# Fitting a Minibinder to Lysozyme

A loop tyrosine stands out at this site on an alphaproteobacterial lysozyme, offering both an aromatic ring to pack against and a backbone available for hydrogen bonds. The binder is a 93-residue minibinder with four helices.

Target sequence: MISEKGLDLIKKYEGFSPLEYICAAGRRTIGYGHCLEAGEEYPAGISEKFAEELLAKDLKSAEKAVDYAVKVPLSAVQREALVSFAFNVGAGNFKRSLLLRLLNEGGYDEVPDQLMRWIYANGSICAGLMRRRKAEAELFASEDKKRRRK

Starting binder: MTEIERIKEKFENDEKLTEKEQLILLKDVFENVPGSSKPMSAKEVIDKFEKGFQYSPLYKNFKSDKERKEYEKIQDKLYEEFIKKLRKTLKKQ

The predicted pose of the binder on its target:
Amino acid sequence: MISEKGLDLIKKYEGFSPLEYICAAGRRTIGYGHCLEAGEEYPAGISEKFAEELLAKDLKSAEKAVDYAVKVPLSAVQREALVSFAFNVGAGNFKRSLLLRLLNEGGYDEVPDQLMRWIYANGSICAGLMRRRKAEAELFASEDKKRRRK
Amino acid sequence: MTEIERIKEKFENDEKLTEKEQLILLKDVFENVPGSSKPMSAKEVIDKFEKGFQYSPLYKNFKSDKERKEYEKIQDKLYEEFIKKLRKTLKKQ
């Protein structure tokens, strides 16, 4: 469902680990930010291709959140930008966002600005989040539809 | 090197920014939104940030609604302190 371009954006900002590590939240993690479930083990590690399969599975929740919550038409690149965003901040936060409310009112032009509001965590502005939000905003606003106002 | 270029370099190198530097960075961010650029005052930037506050969680898979609500309460408090510091910095200008 998500394009190769959209997947590449998510992969860039999630980072790849072939071996299990403990994330900042104290959770067992592997691949592109996949949190291991009880009984799930990869003692020899995983290939990047297998990590992509895990990521595609993990993205289904974010895709559902976007598809169900957005009540206005989206282009493929607009959908992918929002899926990346919803995956990063969580479906619940996406559903409660001012971004979503403004978008559902027809405010497509508000979305890039609203994305840039999501650069703060745990007391500070985060460089990694800022880079990611900018890329998502660029994707949402991109020239693929050949229509920018002027 | 301009002031904003110096601040961006500090930020990208994970160096701690002062409140004044953070305000300058935020102003640059919101003035240069992809697809929609326009001048904004520092006051407009803070007002926009405070209206409908949103934060990115450190993690997205909470074990319970209780855990999520406690996390959000802490983030709301940190956010309120952050905005207060920015507004104090604005008044010094």
């Amino acid at each position: 469902m998500i394009s190769e371009k959209g997947l590449d954006l998510i992969k860039k900002y999630e980072g790849f680990s072939p071996l299990e590590y403990i994330c900042a939240a104290g959770r067992r993690t592997i691949g592109y930010g996949h949190c291991l479930e009880a009984g799930e083990e990869y003692p020899a590690g995983i290939s990047e291709k297998f990590a992509e399969e895990l990521l595609a599975k993990d993205l289904k929740s974010a895709e559902k959140a976007v598809d169900y919550a957005v009540k206005v038409p989206l282009s493929a690149v607009q959908r992918e930008a929002l899926v990346s965003f919803a995956f990063n901040v969580g479906a619940g936060n996406f559903k409660r966002s001012l971004l979503l409310r403004l978008l559902n009112e027809g405010g497509y032009d508000e979305v890039p600005d609203q994305l840039m509001r999501w650069i703060y965590a745990n007391g500070s502005i985060c460089a990694g989040l800022m880079r990611r939000r900018k890329a998502e905003a660029e994707l949402f606003a991109s020239e693929d539809k050949k229509r920018r106002r002027k | 090197m301009t002031e904003i270029e110096r601040i961006k370099e500090k930020f990208e190198n994970d160096e701690k920014l002062t409140e004044k530097e953070q305000l300058i960075l935020l102003k640059d961010v919101f003035e240069n939104v992809p697809g929609s650029s326009k001048p904004m005052s520092a006051k407009e930037v803070i007002d926009k940030f405070e209206k409908g506050f949103q934060y990115s969680p450190l993690y997205k898979n909470f074990k319970s609604d209780k855990e999520r609500k406690e996390y959000e309460k802490i983030q709301d408090k940190l956010y309120e302190e952050f905005i207060k510091k920015l507004r104090k910095t604005l008044k010094k200008q």

All structures and binding effects here are computed estimates that only experiments could confirm. Each candidate mutates the binder and is compared with the parent sequence, the best design so far.

## The loop after helix 2

Q: What does Val33Thr do in this loop?

A: It is predicted to destabilize the complex and is dropped. Threonine, like valine, lies against the target's Pro112, Asp113 and Met116, while binder Lys48 stops packing against Asp113. The two side chains have similar shapes, so the cost may come from placing a hydroxyl beside nonpolar proline and methionine.

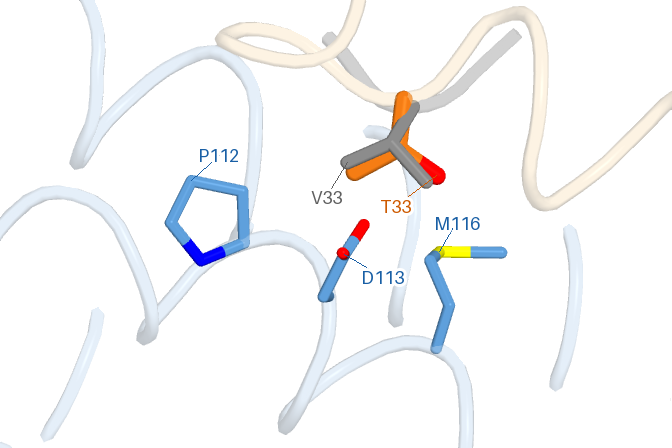
Val33Thr, with the old side chain in gray, the new one in orange, and target Pro112, Asp113 and Met116 in blue. Only one of the repeated predictions is pictured each time, with dashes for its possible hydrogen bonds; the text goes by what most predictions agree on, which may be fewer bonds.

Q: How does Pro39Lys fare, farther along the loop?

A: The predicted effect is positive, and this candidate becomes the parent sequence. Neither residue keeps steady contact with the target, but neighboring binder Lys38 gains a salt bridge to target Asp113. Removing proline's backbone constraint may let the loop settle differently.

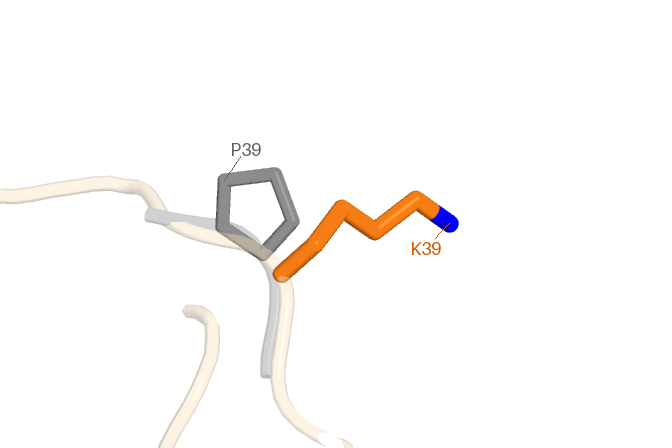
Pro39Lys, with no target residue near enough to be drawn.

## Around target Arg117 and Tyr120

Q: What follows from Tyr79Arg in helix 4?

A: It is predicted to be tolerated, with no gain, so tyrosine stays. Arginine still rests against target Tyr120 but loses the backbone hydrogen bond to it. Binder Phe49 gains contact with the same tyrosine, which may compensate.

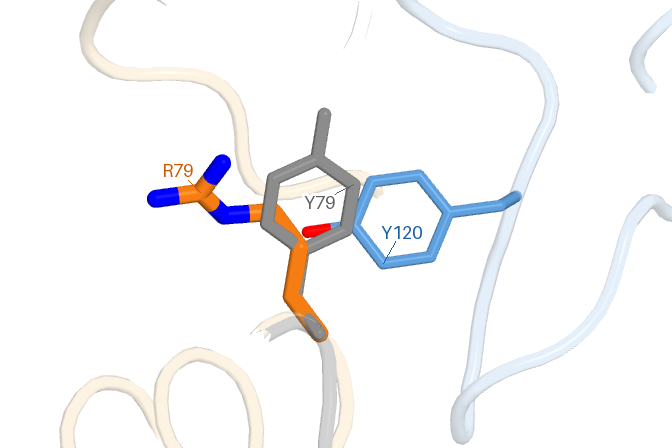
Tyr79Arg beside target Tyr120.

Q: And Gln54Thr, in the loop after helix 3?

A: The predicted effect is neutral, and glutamine is retained. Both residues touch target Trp118, suggesting that a smaller polar side chain suffices. Binder Lys60 loses a salt bridge to target Glu14, and binder Lys63 leaves target Arg27, at no evident cost.

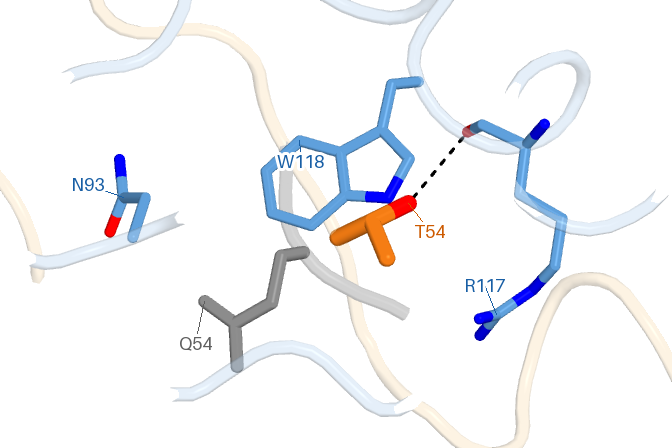
Gln54Thr with target Asn93, Arg117 and Trp118.

Q: What happens with Lys48Leu in helix 3?

A: This mutation is predicted to stabilize the complex and is carried forward. Lysine makes a salt bridge to target Asp113 and a backbone hydrogen bond to target Arg117, whereas leucine simply leans on Arg117. Meanwhile, binder Ser36 gains a hydrogen bond to Asp113, and binder Lys38 pairs with target Glu110. Giving up one salt bridge may thus allow a better polar arrangement nearby.

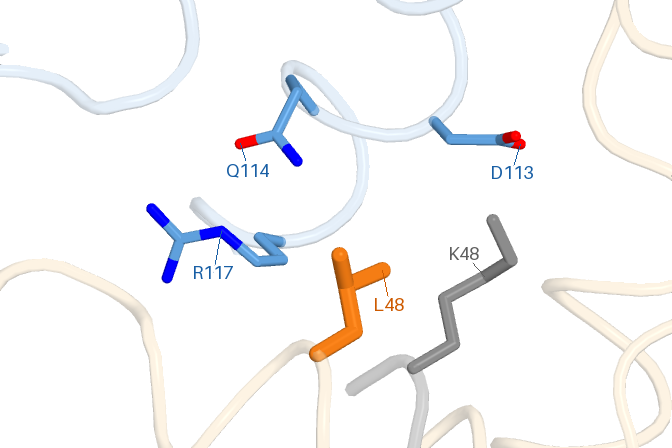
Lys48Leu with target Asp113, Gln114 and Arg117.

## The loop after helix 3 and its flanking helices

Q: How does the loop respond to Tyr55His?

A: Predicted stability is about unchanged, and the parent sequence stands. Tyrosine only grazes target Tyr120, and histidine only grazes target Asn93 and Arg96. Neither ring appears to contribute much in this setting.

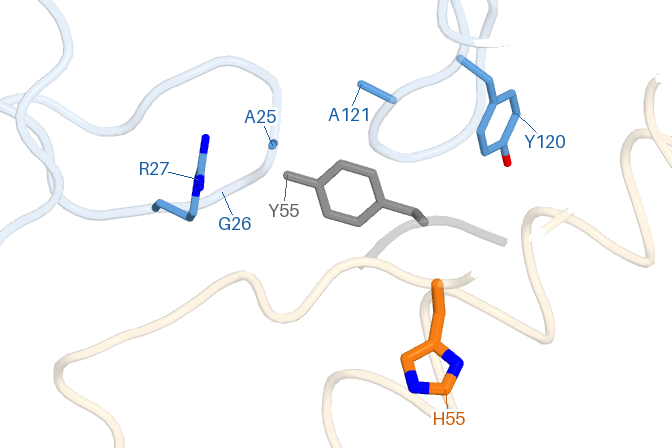
Tyr55His with target Ala25, Gly26, Arg27, Tyr120 and Ala121.

Q: What comes of Phe53Gly + Leu58Ile + Glu80Lys, two loop mutations and one in helix 4?

A: The combination is predicted to be advantageous, and all three enter the parent sequence. Phe53's contact with target Trp118 disappears, leaving glycine to brush target Arg117. Ile58 nestles against target Ala24, Ala25 and Asn122, where leucine has no lasting contact, and binder Gln54 gains a backbone hydrogen bond to Arg117. Position 80 has no steady target partner either way. Glycine's flexibility may help seat the loop, but no single mutation can be credited.

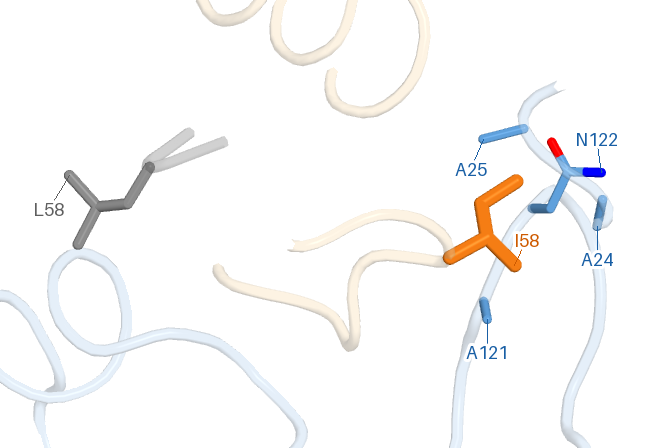
Leu58Ile with target Ala24, Ala25, Ala121 and Asn122, the old binder superimposed on the new pose.

Q: With the loop altered, what does the reversal Leu48Lys do?

A: It is predicted to be severely damaging, so leucine stays. Lysine regains its salt bridge to target Asp113 and backbone hydrogen bond to target Arg117, but brings its positive charge close to that arginine. The links from binder Ser36 and Met40 to Asp113, and from binder Lys38 to target Glu110, vanish. Both directions of the swap favor leucine, plausibly because lysine repels Arg117 and competes for Asp113.

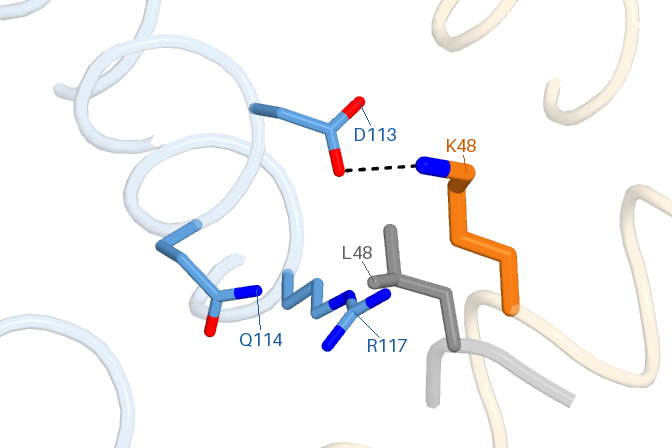
Leu48Lys with target Asp113, Gln114 and Arg117.

Q: Does shortening a helix 4 side chain through Glu72Asp matter?

A: The predicted effect is negligible, and the mutation is not kept. Glutamate forms a salt bridge with target Arg96, while aspartate, one methylene shorter, has no steady partner. That ion pair seems to add little, as is common where water competes for charges.

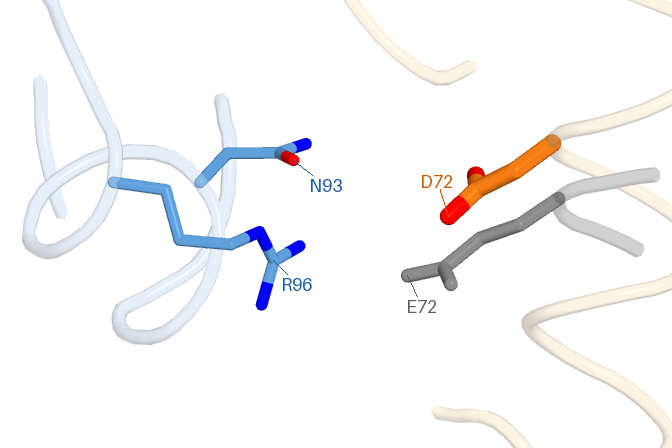
Glu72Asp with target Asn93 and Arg96.

## Along the target from Arg117 to Met130

Q: What is the effect of Phe11Leu + Gln75Phe + Phe82Ala, in helices 1 and 4?

A: Together they are predicted to be tolerated, leaving the parent sequence in place. Leu11 keeps phenylalanine's contacts with target Ile125, Ala127 and Met130 but misses Cys126. Position 75 trades a hydrogen bond with target Asn122 for packing, and Ala82 keeps target Tyr120 but loses Ile125. Binder Leu25 now reaches Ile125, perhaps making up for the smaller side chains.

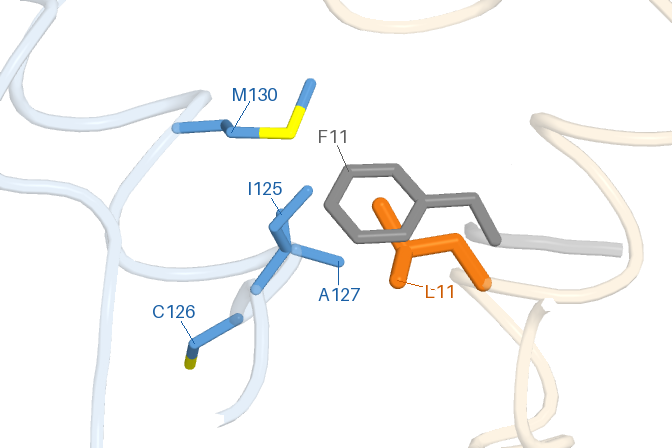
Phe11Leu with target Ile125, Cys126, Ala127 and Met130.

Q: How does the loop mutation Gln54Phe turn out?

A: The predicted effect is negative, and the candidate is set aside. In this parent sequence, glutamine hydrogen-bonds to the backbone of target Asn93, makes a backbone hydrogen bond with target Arg117 and rests on target Trp118. Phenylalanine merely skims Trp118, and binder Ser56 loses its hydrogen bonds to the target backbone at Trp118 and Tyr120. Since threonine is tolerated in an earlier background, a bulky ring displacing the loop is a likelier cause than a strict need for glutamine.

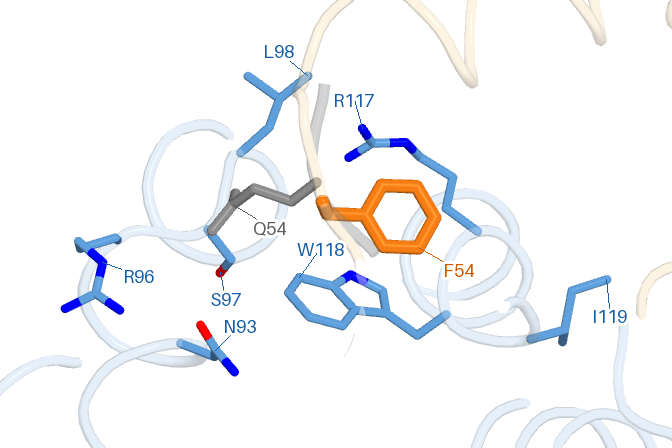
Gln54Phe with target Asn93, Arg96, Ser97, Leu98, Arg117, Trp118 and Ile119.

Q: What does Phe82Val do alone in helix 4?

A: Its predicted effect is neutral, so phenylalanine remains. The ring spans target Tyr120 and Ile125, whereas valine reaches only Tyr120. Binder Phe49 also picks up Tyr120, and the large ring at position 82 appears dispensable.

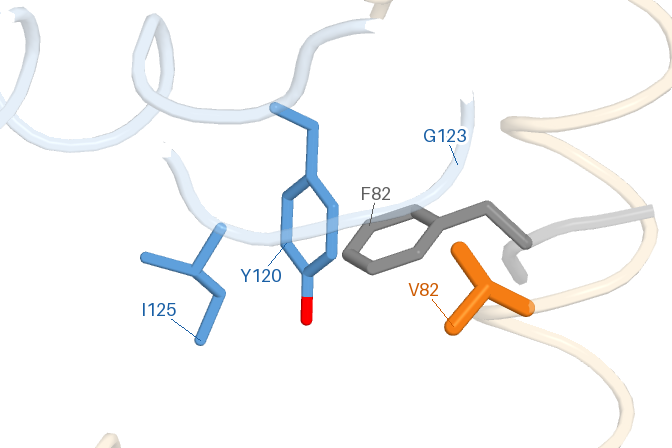
Phe82Val with target Tyr120, Gly123 and Ile125.

Q: What about Lys51Glu + Ile58Leu + Lys60Arg, in helix 3 and the following loop?

A: This candidate is predicted to be tolerated but no better, and is not adopted. Position 51 touches target Leu98 with either charge. Leu58 exchanges target Ala24 and Ala25 for Ala121 while keeping Asn122. Arg60 replaces lysine's glancing contacts with a hydrogen bond to the backbone of target Gly33 and packing against target Phe87. Gains and losses may cancel, or each may be small.

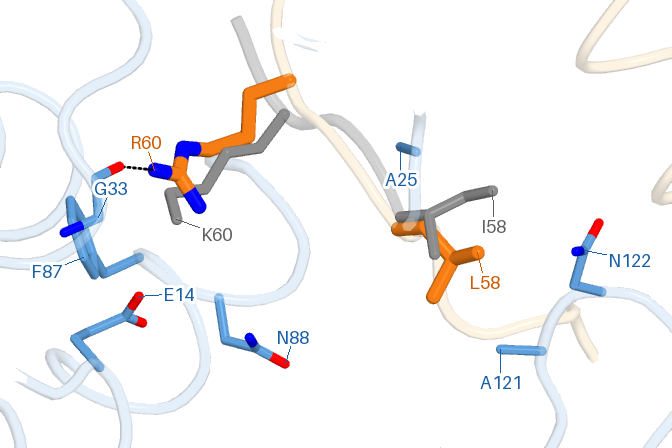
Lys60Arg and Ile58Leu with target Glu14, Ala25, Gly33, Phe87, Asn88, Ala121 and Asn122.

Q: How does the complex respond to Leu26Ala in helix 2?

A: The mutation is predicted to destabilize it greatly and is discarded. Leucine sits against target Ile125, which alanine scarcely reaches. Farther away, binder Lys51 and Tyr59 lose their respective contacts with target Leu98 and Arg27. Leucine probably fills hydrophobic space and may also support the binder's own helix packing.

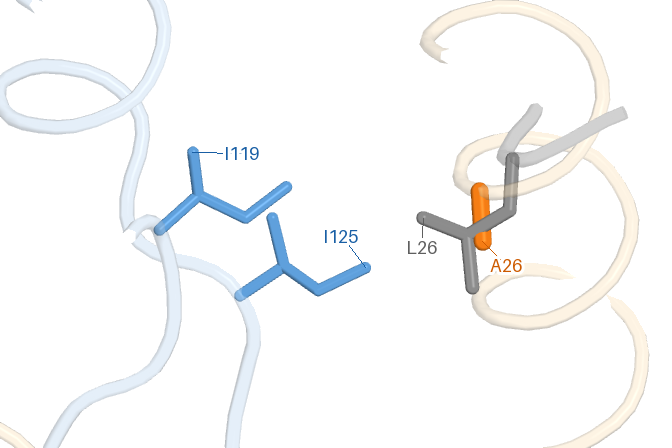
Leu26Ala with target Ile119 and Ile125.

Q: What results from Phe49Asn in helix 3?

A: It is predicted to be damaging, and phenylalanine is kept. The ring lies against target Arg117 and Ile119, while asparagine instead touches and hydrogen-bonds to target Tyr120. Binder Met40 and Lys51 also lose target contacts. The new hydrogen bond apparently cannot repay the loss of a broad nonpolar surface.

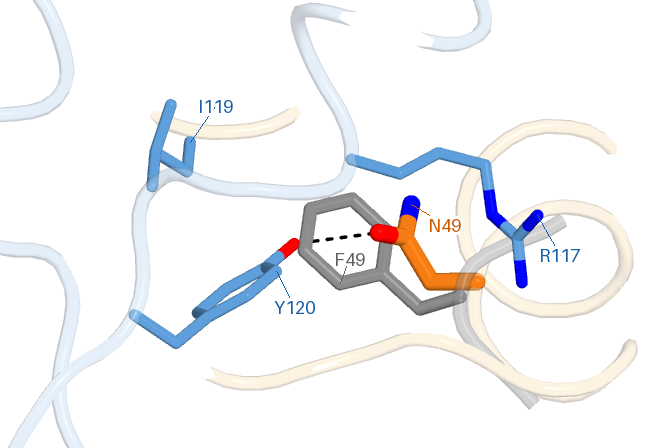
Phe49Asn with target Arg117, Ile119 and Tyr120.

Q: How does Phe11Met + Tyr59Thr + Phe82Ile fare, spanning helix 1, the loop after helix 3, and helix 4?

A: Overall the predicted effect is neutral, and none is carried forward. Met11 retains target Ile125, Ala127 and Met130 but not Cys126, and Ile82 retains only target Tyr120. Position 59 swaps packing against target Ala25 and Arg27 for a hydrogen bond to the backbone of target Val89. Binder Ser56 loses its hydrogen bonds to the target backbone, possibly offset by new contacts such as binder Gln22 bonding to Tyr120.

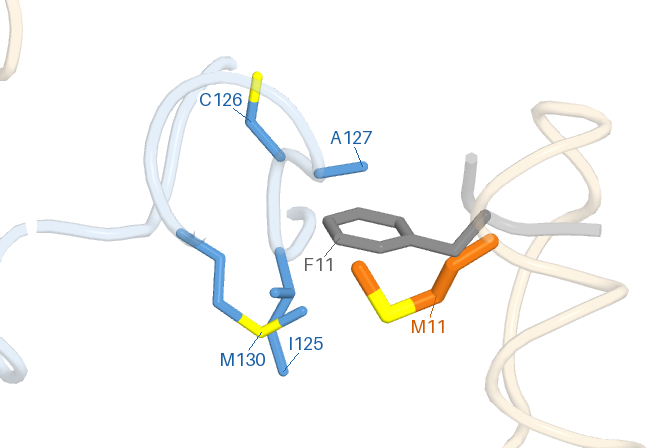
Phe11Met with target Ile125, Cys126, Ala127 and Met130.

## The whole interface

The best design carries Pro39Lys + Lys48Leu + Phe53Gly + Leu58Ile + Glu80Lys. It is predicted to form a far more stable complex than the starting binder, and its interface is modelled with confidence.

Final binder: MTEIERIKEKFENDEKLTEKEQLILLKDVFENVPGSSKKMSAKEVIDLFEKGGQYSPIYKNFKSDKERKEYEKIQDKLYKEFIKKLRKTLKKQ

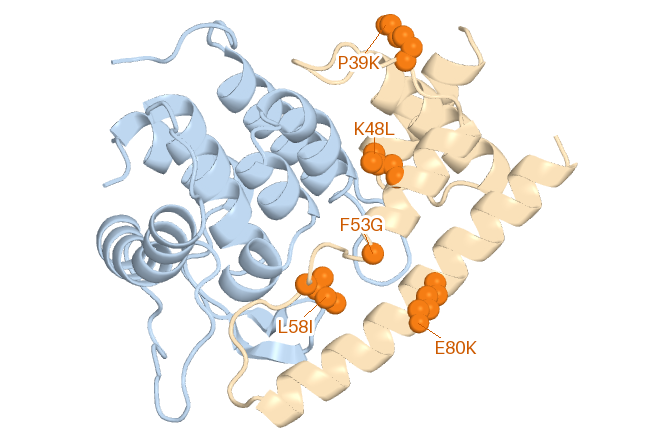
The final complex, with the target in pale blue, the binder in pale orange and side chains that differ from the start as orange spheres.

The predictions favor nonpolar cover for target Ile125 and the Arg117 and Ile119 surface, supplied by a sizable aliphatic residue at binder position 26 and a large hydrophobic one at 49. Valine is preferred to threonine at binder position 33, beside target Pro112 and Met116. Binder position 82 accepts smaller hydrophobic residues, as does 11, though the latter is tested only in combinations.

Near target Asp113 and Arg117, they favor uncharged leucine at binder position 48, leaving polar contacts to binder Ser36 and Lys38, with lysine rather than proline at 39. The binder loop along target Trp118 and Tyr120 does best with a modestly sized polar residue at 54, and Gly53, Ile58 and Lys80 are favored as a set.

The binder changes to avoid, by these predictions, are lysine at 48 and alanine at 26 above all, followed by polar replacements at 33 or 49 and a bulky ring at 54.